The target is a carrier domain-containing protein from Gemmatimonadota.

Target sequence: MAGTESRLRALINEHLDLGREPSLDGGFAESGVSSVDAVAFMRIVEREFDVSIPPEDCGKIATFGELVAHLDSKIG

Starting nanobody, numbered sequentially along its chain: QLQLVESGGGLVQAGGSLRLSCTASGSPHLMGWFRQGPGKEREFVAVIDVRSGHTYYVDSVKGRFTISRDNAKNTLYLQMNSLKSEDTAVYYCAALTESGFYFPYWGKGTRVTVSS

Predicted structure:
Amino acid sequence: MAGTESRLRALINEHLDLGREPSLDGGFAESGVSSVDAVAFMRIVEREFDVSIPPEDCGKIATFGELVAHLDSKIG
Amino acid sequence: QLQLVESGGGLVQAGGSLRLSCTASGSPHLMGWFRQGPGKEREFVAVIDVRSGHTYYVDSVKGRFTISRDNAKNTLYLQMNSLKSEDTAVYYCAALTESGFYFPYWGKGTRVTVSS
């Protein structure tokens, strides 16, 4: 099984089409992702990892690296 | 600071329709609707990019709910058709004035009750 970071990078590459390697220290805005696409991508993440990411948790996630950590905490 | 005021909530029979409104005091970049059902966490419903008009909906409401905006009135709408008892919730308008996907601005909510 691929790790959380690898799985997330695959989803970013498939669904966000950044045209470059994303920095895990950056987030959606720094990577040029529209807000609607970022919201939609979070729904894809929930489905891929079979987790719930309510808006209260989204406010704690500023970077892709923090998203990886959040997903790790939910998957166990 | 951005102020959001929802209206339009109420009691409706299953299969019915209801239109929610949200008036913003500023110039949001992104607006959306969230809802919180009894005993549940607040969940995403729909979002619209104010400038492009691009939208996204949660799967459970696709084909039944329509998000739209009247830019002249600075007002966000949620048209809810074919309502089900599971749509019963407090509906919140949310907004973002900067780039991102985190919504720092929220209304107080408007209650929608769908009776069977």

Every structure here is modeled, and every verdict on binding is a prediction from those models rather than a measurement.

Our first mutant combines L30I, in the binder's CDR1 loop, with F101G, in CDR3, and it is disfavored by the calculation. In the starting design, L30 rests against target S35, while F101 sits among target F28, A38, M42 and C58. The mutant cannot be placed reliably on the target. Glycine probably leaves that hydrophobic patch uncovered, though we cannot separate the two substitutions. The start remains the running best.

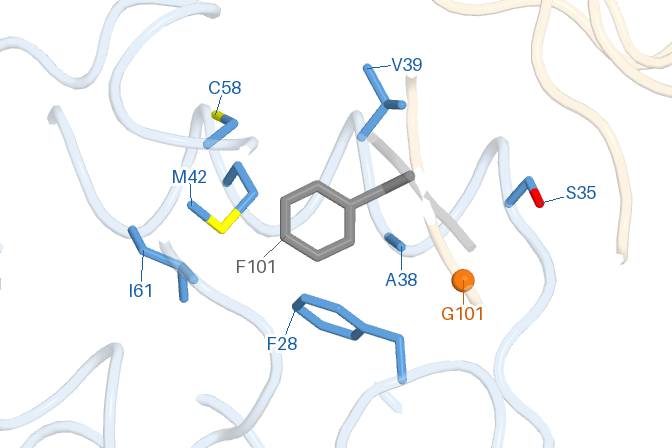
F101G is laid onto the earlier design's pose near target F28, A38, M42 and C58, with the old side chain gray, the new orange and target residues blue. Only one of the repeated predictions is pictured each time, with dashes for its possible hydrogen bonds; the description keeps to bonds found in a majority of the models.

Now take Y56F, just after CDR2. Predicted affinity is essentially unchanged. Tyrosine and phenylalanine both lie against A40 and R43 on a target helix, which suggests that the ring does the packing and the hydroxyl adds little. We stay with the starting design.

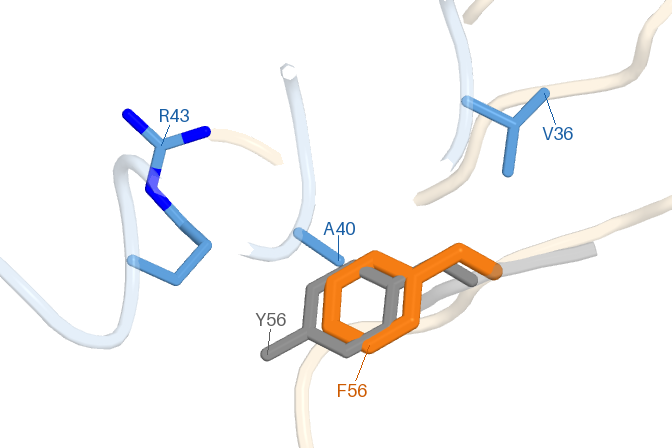
Y56F is shown beside target V36, A40 and R43.

With D49I, in CDR2, predicted affinity decreases sharply. The aspartate only grazes target V36, and the mutant has no dependable binding pose, so the contacts do not explain a loss this large. Perhaps the aspartate helps shape its own loop.

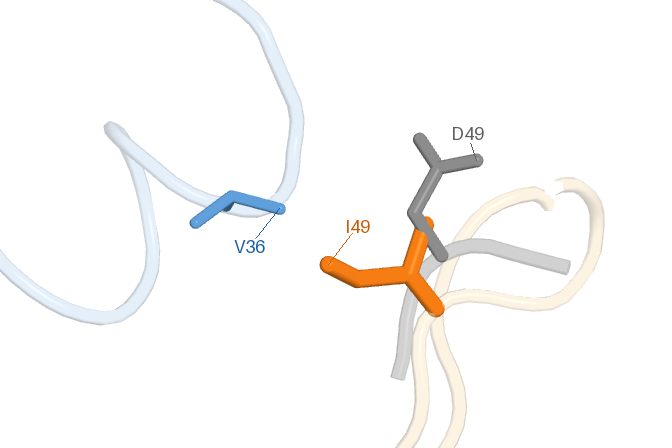
D49I appears next to target V36.

Back in CDR1, L30F is computed to be strongly unfavorable. Leucine meets target S35, but with phenylalanine the model finds no convincing arrangement of the complex. A reasonable inference is that a rigid ring needs more room than this spot offers.

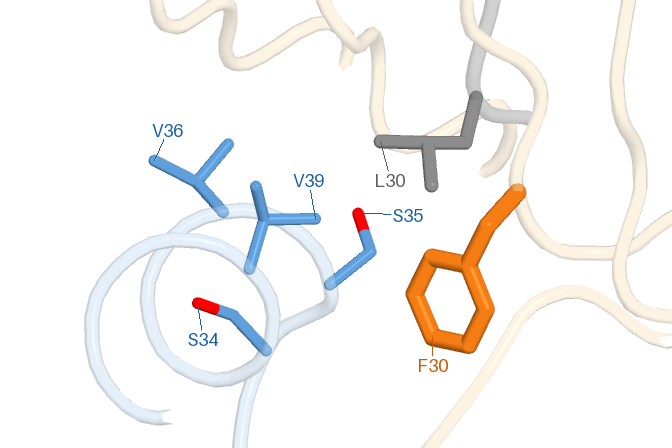
L30F is drawn with target S34, S35, V36 and V39.

Pair H29F in CDR1 with Y102G in CDR3, and the mutant is heavily disfavored by the calculation. H29 has no consistent contact with the target, whereas Y102 covers target G59. The mutant's placement is uncertain. Losing a ring that can lie close over a glycine could be costly, but the change at binder position 29 may contribute too.

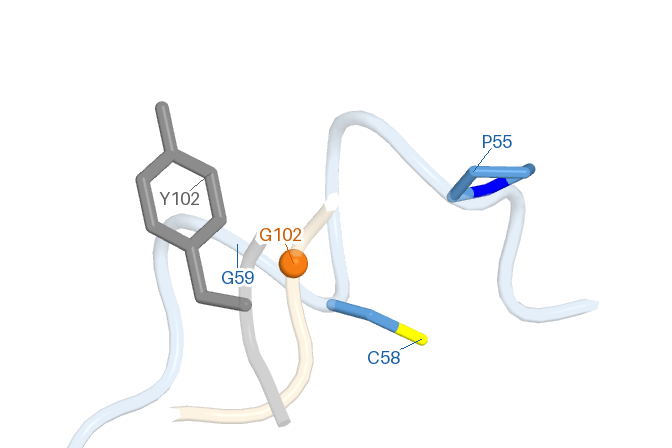
Y102G is shown with target P55, C58 and G59.

The CDR3 substitution L96R leaves predicted affinity about where it was. Leucine makes only marginal contact with target S35, and arginine finds no regular partner. Binder R42 also loses its contact with target P55, apparently at little cost. The running best is still the start.

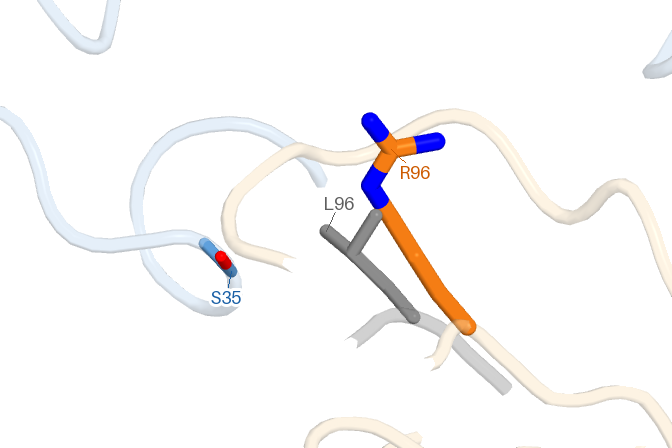
L96R is seen near target S35.

Next comes F101I, and predicted affinity increases. Isoleucine keeps the ring's contacts with target F28, A38, M42 and C58, and adds target V39. The side chain is smaller but still hydrophobic, and its branched shape may fit between these helical residues better than a flat ring does. This mutant becomes the running best, so I101 carries forward.

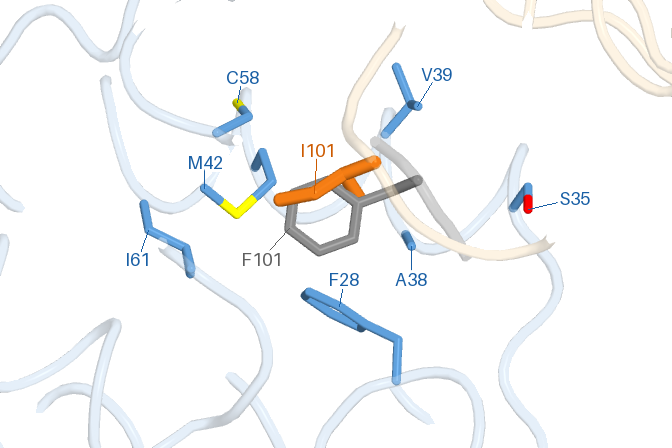
F101I sits among target F28, A38, V39, M42 and C58.

V47F and H54W, on either side of the CDR2 turn, are together computed to be very unfavorable. In the running best, binder V47 brushes target V36 and V39, and H54 just reaches target V36. With both enlarged, no trustworthy pose emerges. Crowding against the helix is plausible, although we cannot say which substitution would be responsible.

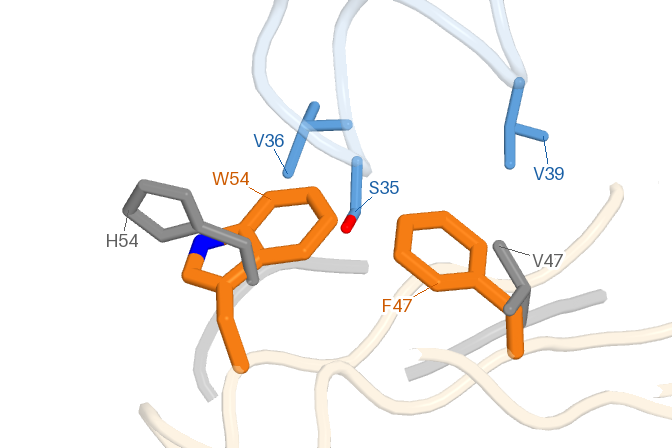
V47F and H54W are drawn with target S35, V36 and V39.

Now combine L30T with Y56F. This mutant is strongly favored by the calculation. T30 still meets target S35, and F56 still lies against target A40 and R43. The contacts change elsewhere: binder R42 gains a salt bridge to target E56, L96 settles against target S35, and I101 trades target V39 for I61.

Because Y56F alone is neutral in the starting design, we might suspect the threonine, whose small polar side chain could suit a neighboring serine and let the binder sit closer. But L30T is never tested alone, so the credit belongs to the pair. Both substitutions join the running best.

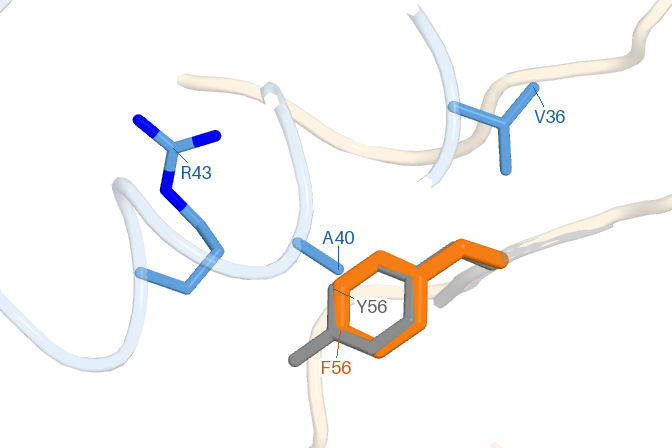
The Y56F half of the pair appears with target V36, A40 and R43.

With F56P, predicted affinity decreases. Proline touches target V36 and A40 but misses target R43, and a new contact between binder D49 and target V36 does not make up the difference. The ring's reach toward the arginine may matter, and proline may also strain the binder's strand. We keep F56.

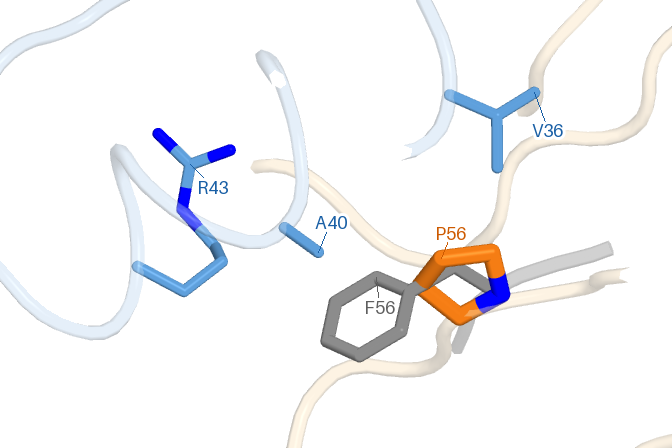
F56P is shown against target V36, A40 and R43.

In CDR3, S99I is computed to be roughly neutral. Either side chain contacts target A29, so the added hydrophobic bulk finds no new partner. The salt bridge from binder R42 to target E56 disappears, suggesting that it is dispensable here or that its loss is offset. The running best is unchanged.

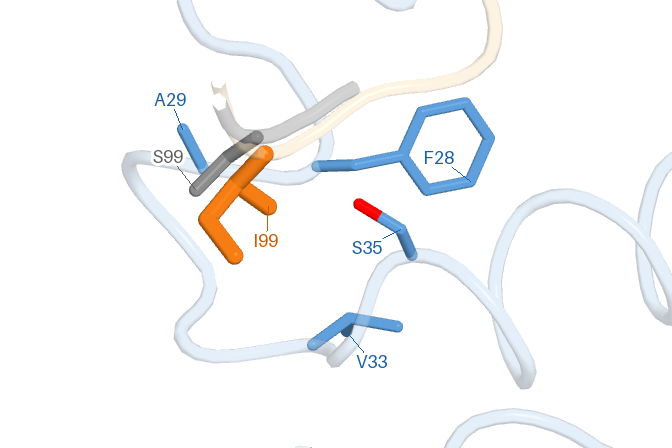
S99I is drawn near target F28, A29, V33 and S35.

The mutant carrying H54F and F56D is strongly disfavored by the calculation. Histidine rests on target V36, which the new phenylalanine hardly reaches. Aspartate keeps target A40 but loses target R43. You might expect an acid to pair with that arginine, yet no salt bridge appears in the model. Both positions give up packing, and either could account for the decline.

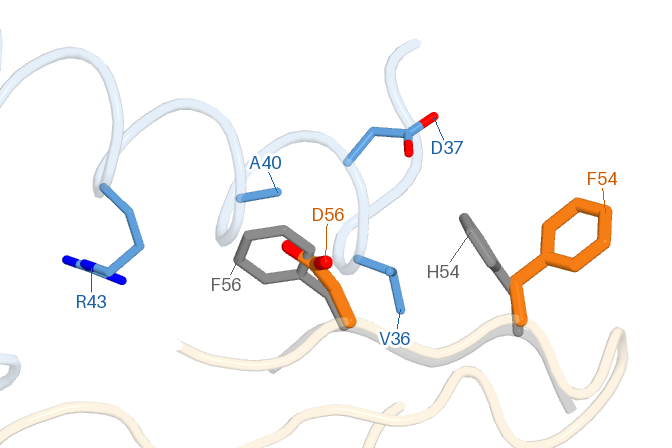
F56D and H54F appear with target V36, D37, A40 and R43.

What about F56W together with I101M? Predicted affinity decreases. Tryptophan adds target V39 to A40 and R43, while methionine picks up target V39 and lets go of I61. Binder F44 gains target P55, and H54 forms a hydrogen bond to target D37. Against that, binder E41 loses its hydrogen bond to target S52, and R42 loses both target P55 and the salt bridge to E56. The longer side chains may shift the binder at the expense of those framework contacts, and neither is kept.

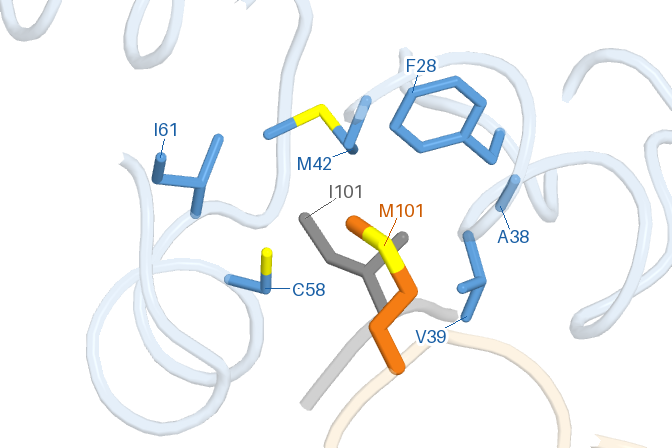
I101M is shown among target F28, A38, V39, M42, C58 and I61.

Next we pair T55M in CDR2 with S99G in CDR3, and the combination is computed to be favorable. Threonine and methionine alike only skim target V36. Glycine gives up the serine's contact with target A29 and lightly touches target S35. These contacts do not explain the gain, although glycine might let the loop relax. Both substitutions enter the running best.

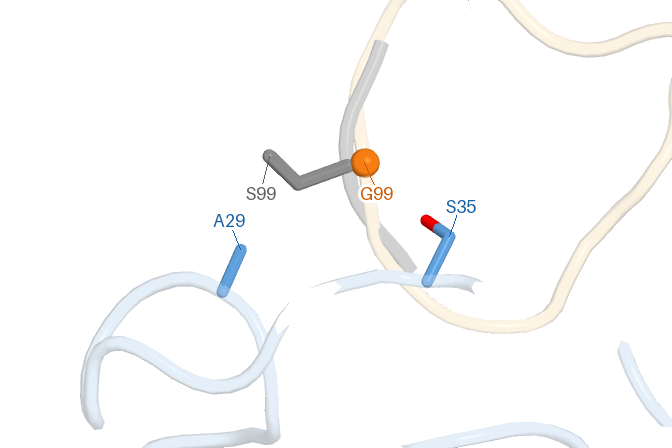
S99G is seen with target A29 and S35.

On this new background we revisit F56W with I101M, and the pair is again disfavored by the calculation. Tryptophan adds target V39 as before. Here I101 already reaches target V39, so methionine simply loses target I61. Binder F44 gains target P55 and C58, and H54 bonds to target D37, but E41 and R42 again lose their links to target S52, P55 and E56. The repeat suggests that the added contacts are worth less than those they replace.

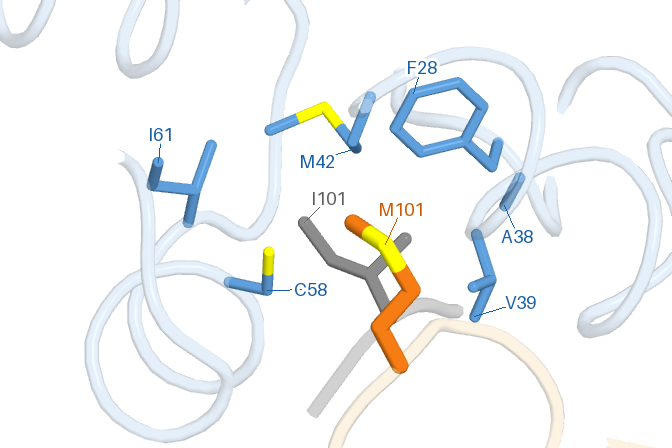
I101M is drawn on this background with target F28, A38, V39, M42, C58 and I61.

For Y102V, predicted affinity decreases. Tyrosine spans target C58 and G59, whereas valine reaches only C58, and the neighboring I101 loses target I61. The broad ring seems both to cover this surface and to help seat its neighbor, so Y102 stays.

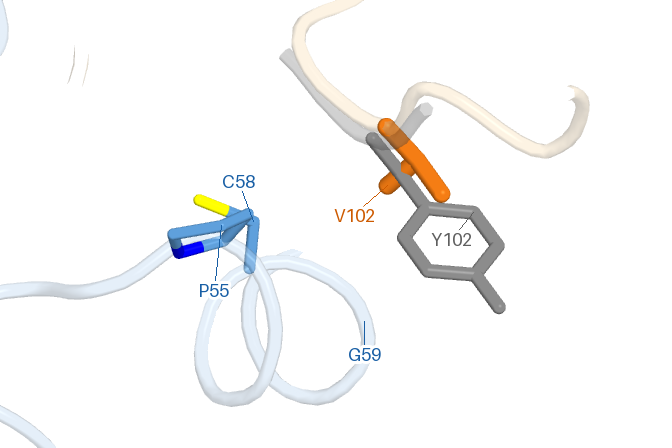
Y102V appears beside target P55, C58 and G59.

Combining H54W with I101V is computed to be highly unfavorable. Tryptophan contacts target V36, just as histidine does. Valine retains target F28, A38, V39, M42 and C58 but falls short of I61. The shorter side chain may underfill the patch, or the tryptophan may fit poorly, and this mutant cannot tell us which.

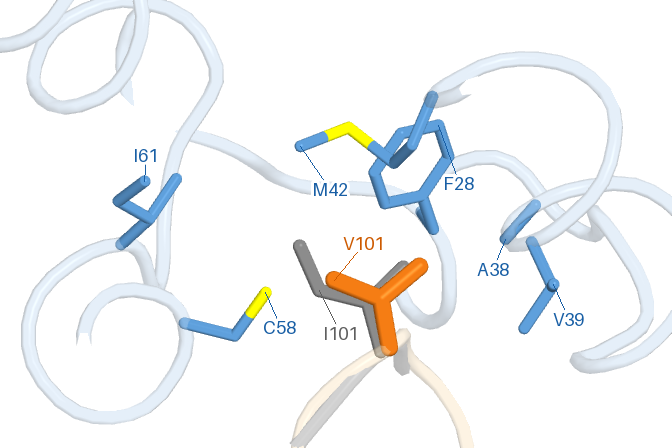
I101V is shown with target F28, A38, V39, M42, C58 and I61.

The best design overall therefore carries L30T, T55M, Y56F, S99G and F101I. Its predicted affinity is far higher than that of the start, and its interface is modeled with confidence.

Its sequence is: QLQLVESGGGLVQAGGSLRLSCTASGSPHTMGWFRQGPGKEREFVAVIDVRSGHMFYVDSVKGRFTISRDNAKNTLYLQMNSLKSEDTAVYYCAALTEGGIYFPYWGKGTRVTVSS

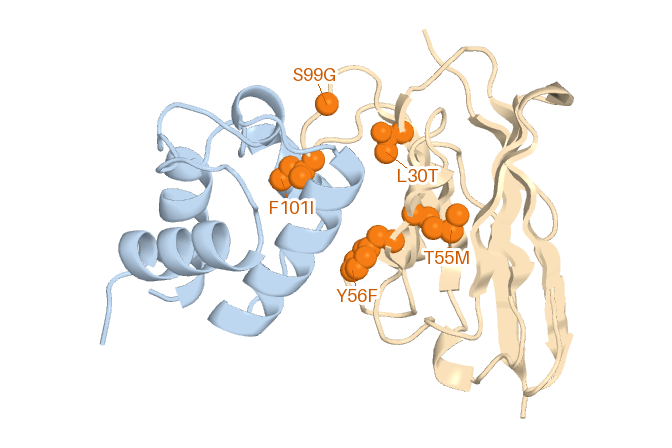
The whole final complex shows the target in pale blue and the binder in pale orange, with side chains that differ from the start as orange spheres.

So what does this target want from a binder? The predictions favor a hydrophobic side chain at binder position 101 that fills the patch formed by target F28, A38, V39, M42, C58 and I61. Isoleucine does better than phenylalanine, while glycine, valine and methionine each appear only in disfavored pairs. The predictions also favor tyrosine at binder position 102, over target C58 and G59, and a phenylalanine or tyrosine ring at binder position 56, against target A40 and R43. Near target S35 they favor small residues, T30 and G99, though each arrives with a second substitution, and the backbone of binder G100 makes a hydrogen bond there.

Around this core, binder F44, V47, H54 and F103 line the target helix bearing V36 and V39. Binder F34, R42 and W106 gather on target P55, with polar links from binder E41 to target S52 and from binder R42 to target E56. Most of these supporting positions are never varied, so their preferences remain open.

The calculations argue against a bulky ring at binder position 30, isoleucine in place of D49, proline at 56 and a small side chain at 102. With less certainty, because the evidence comes from pairs, they also discourage larger aromatics at 47 and 54, and aspartate or tryptophan at 56. On this surface, the predictions favor a close fit over added bulk.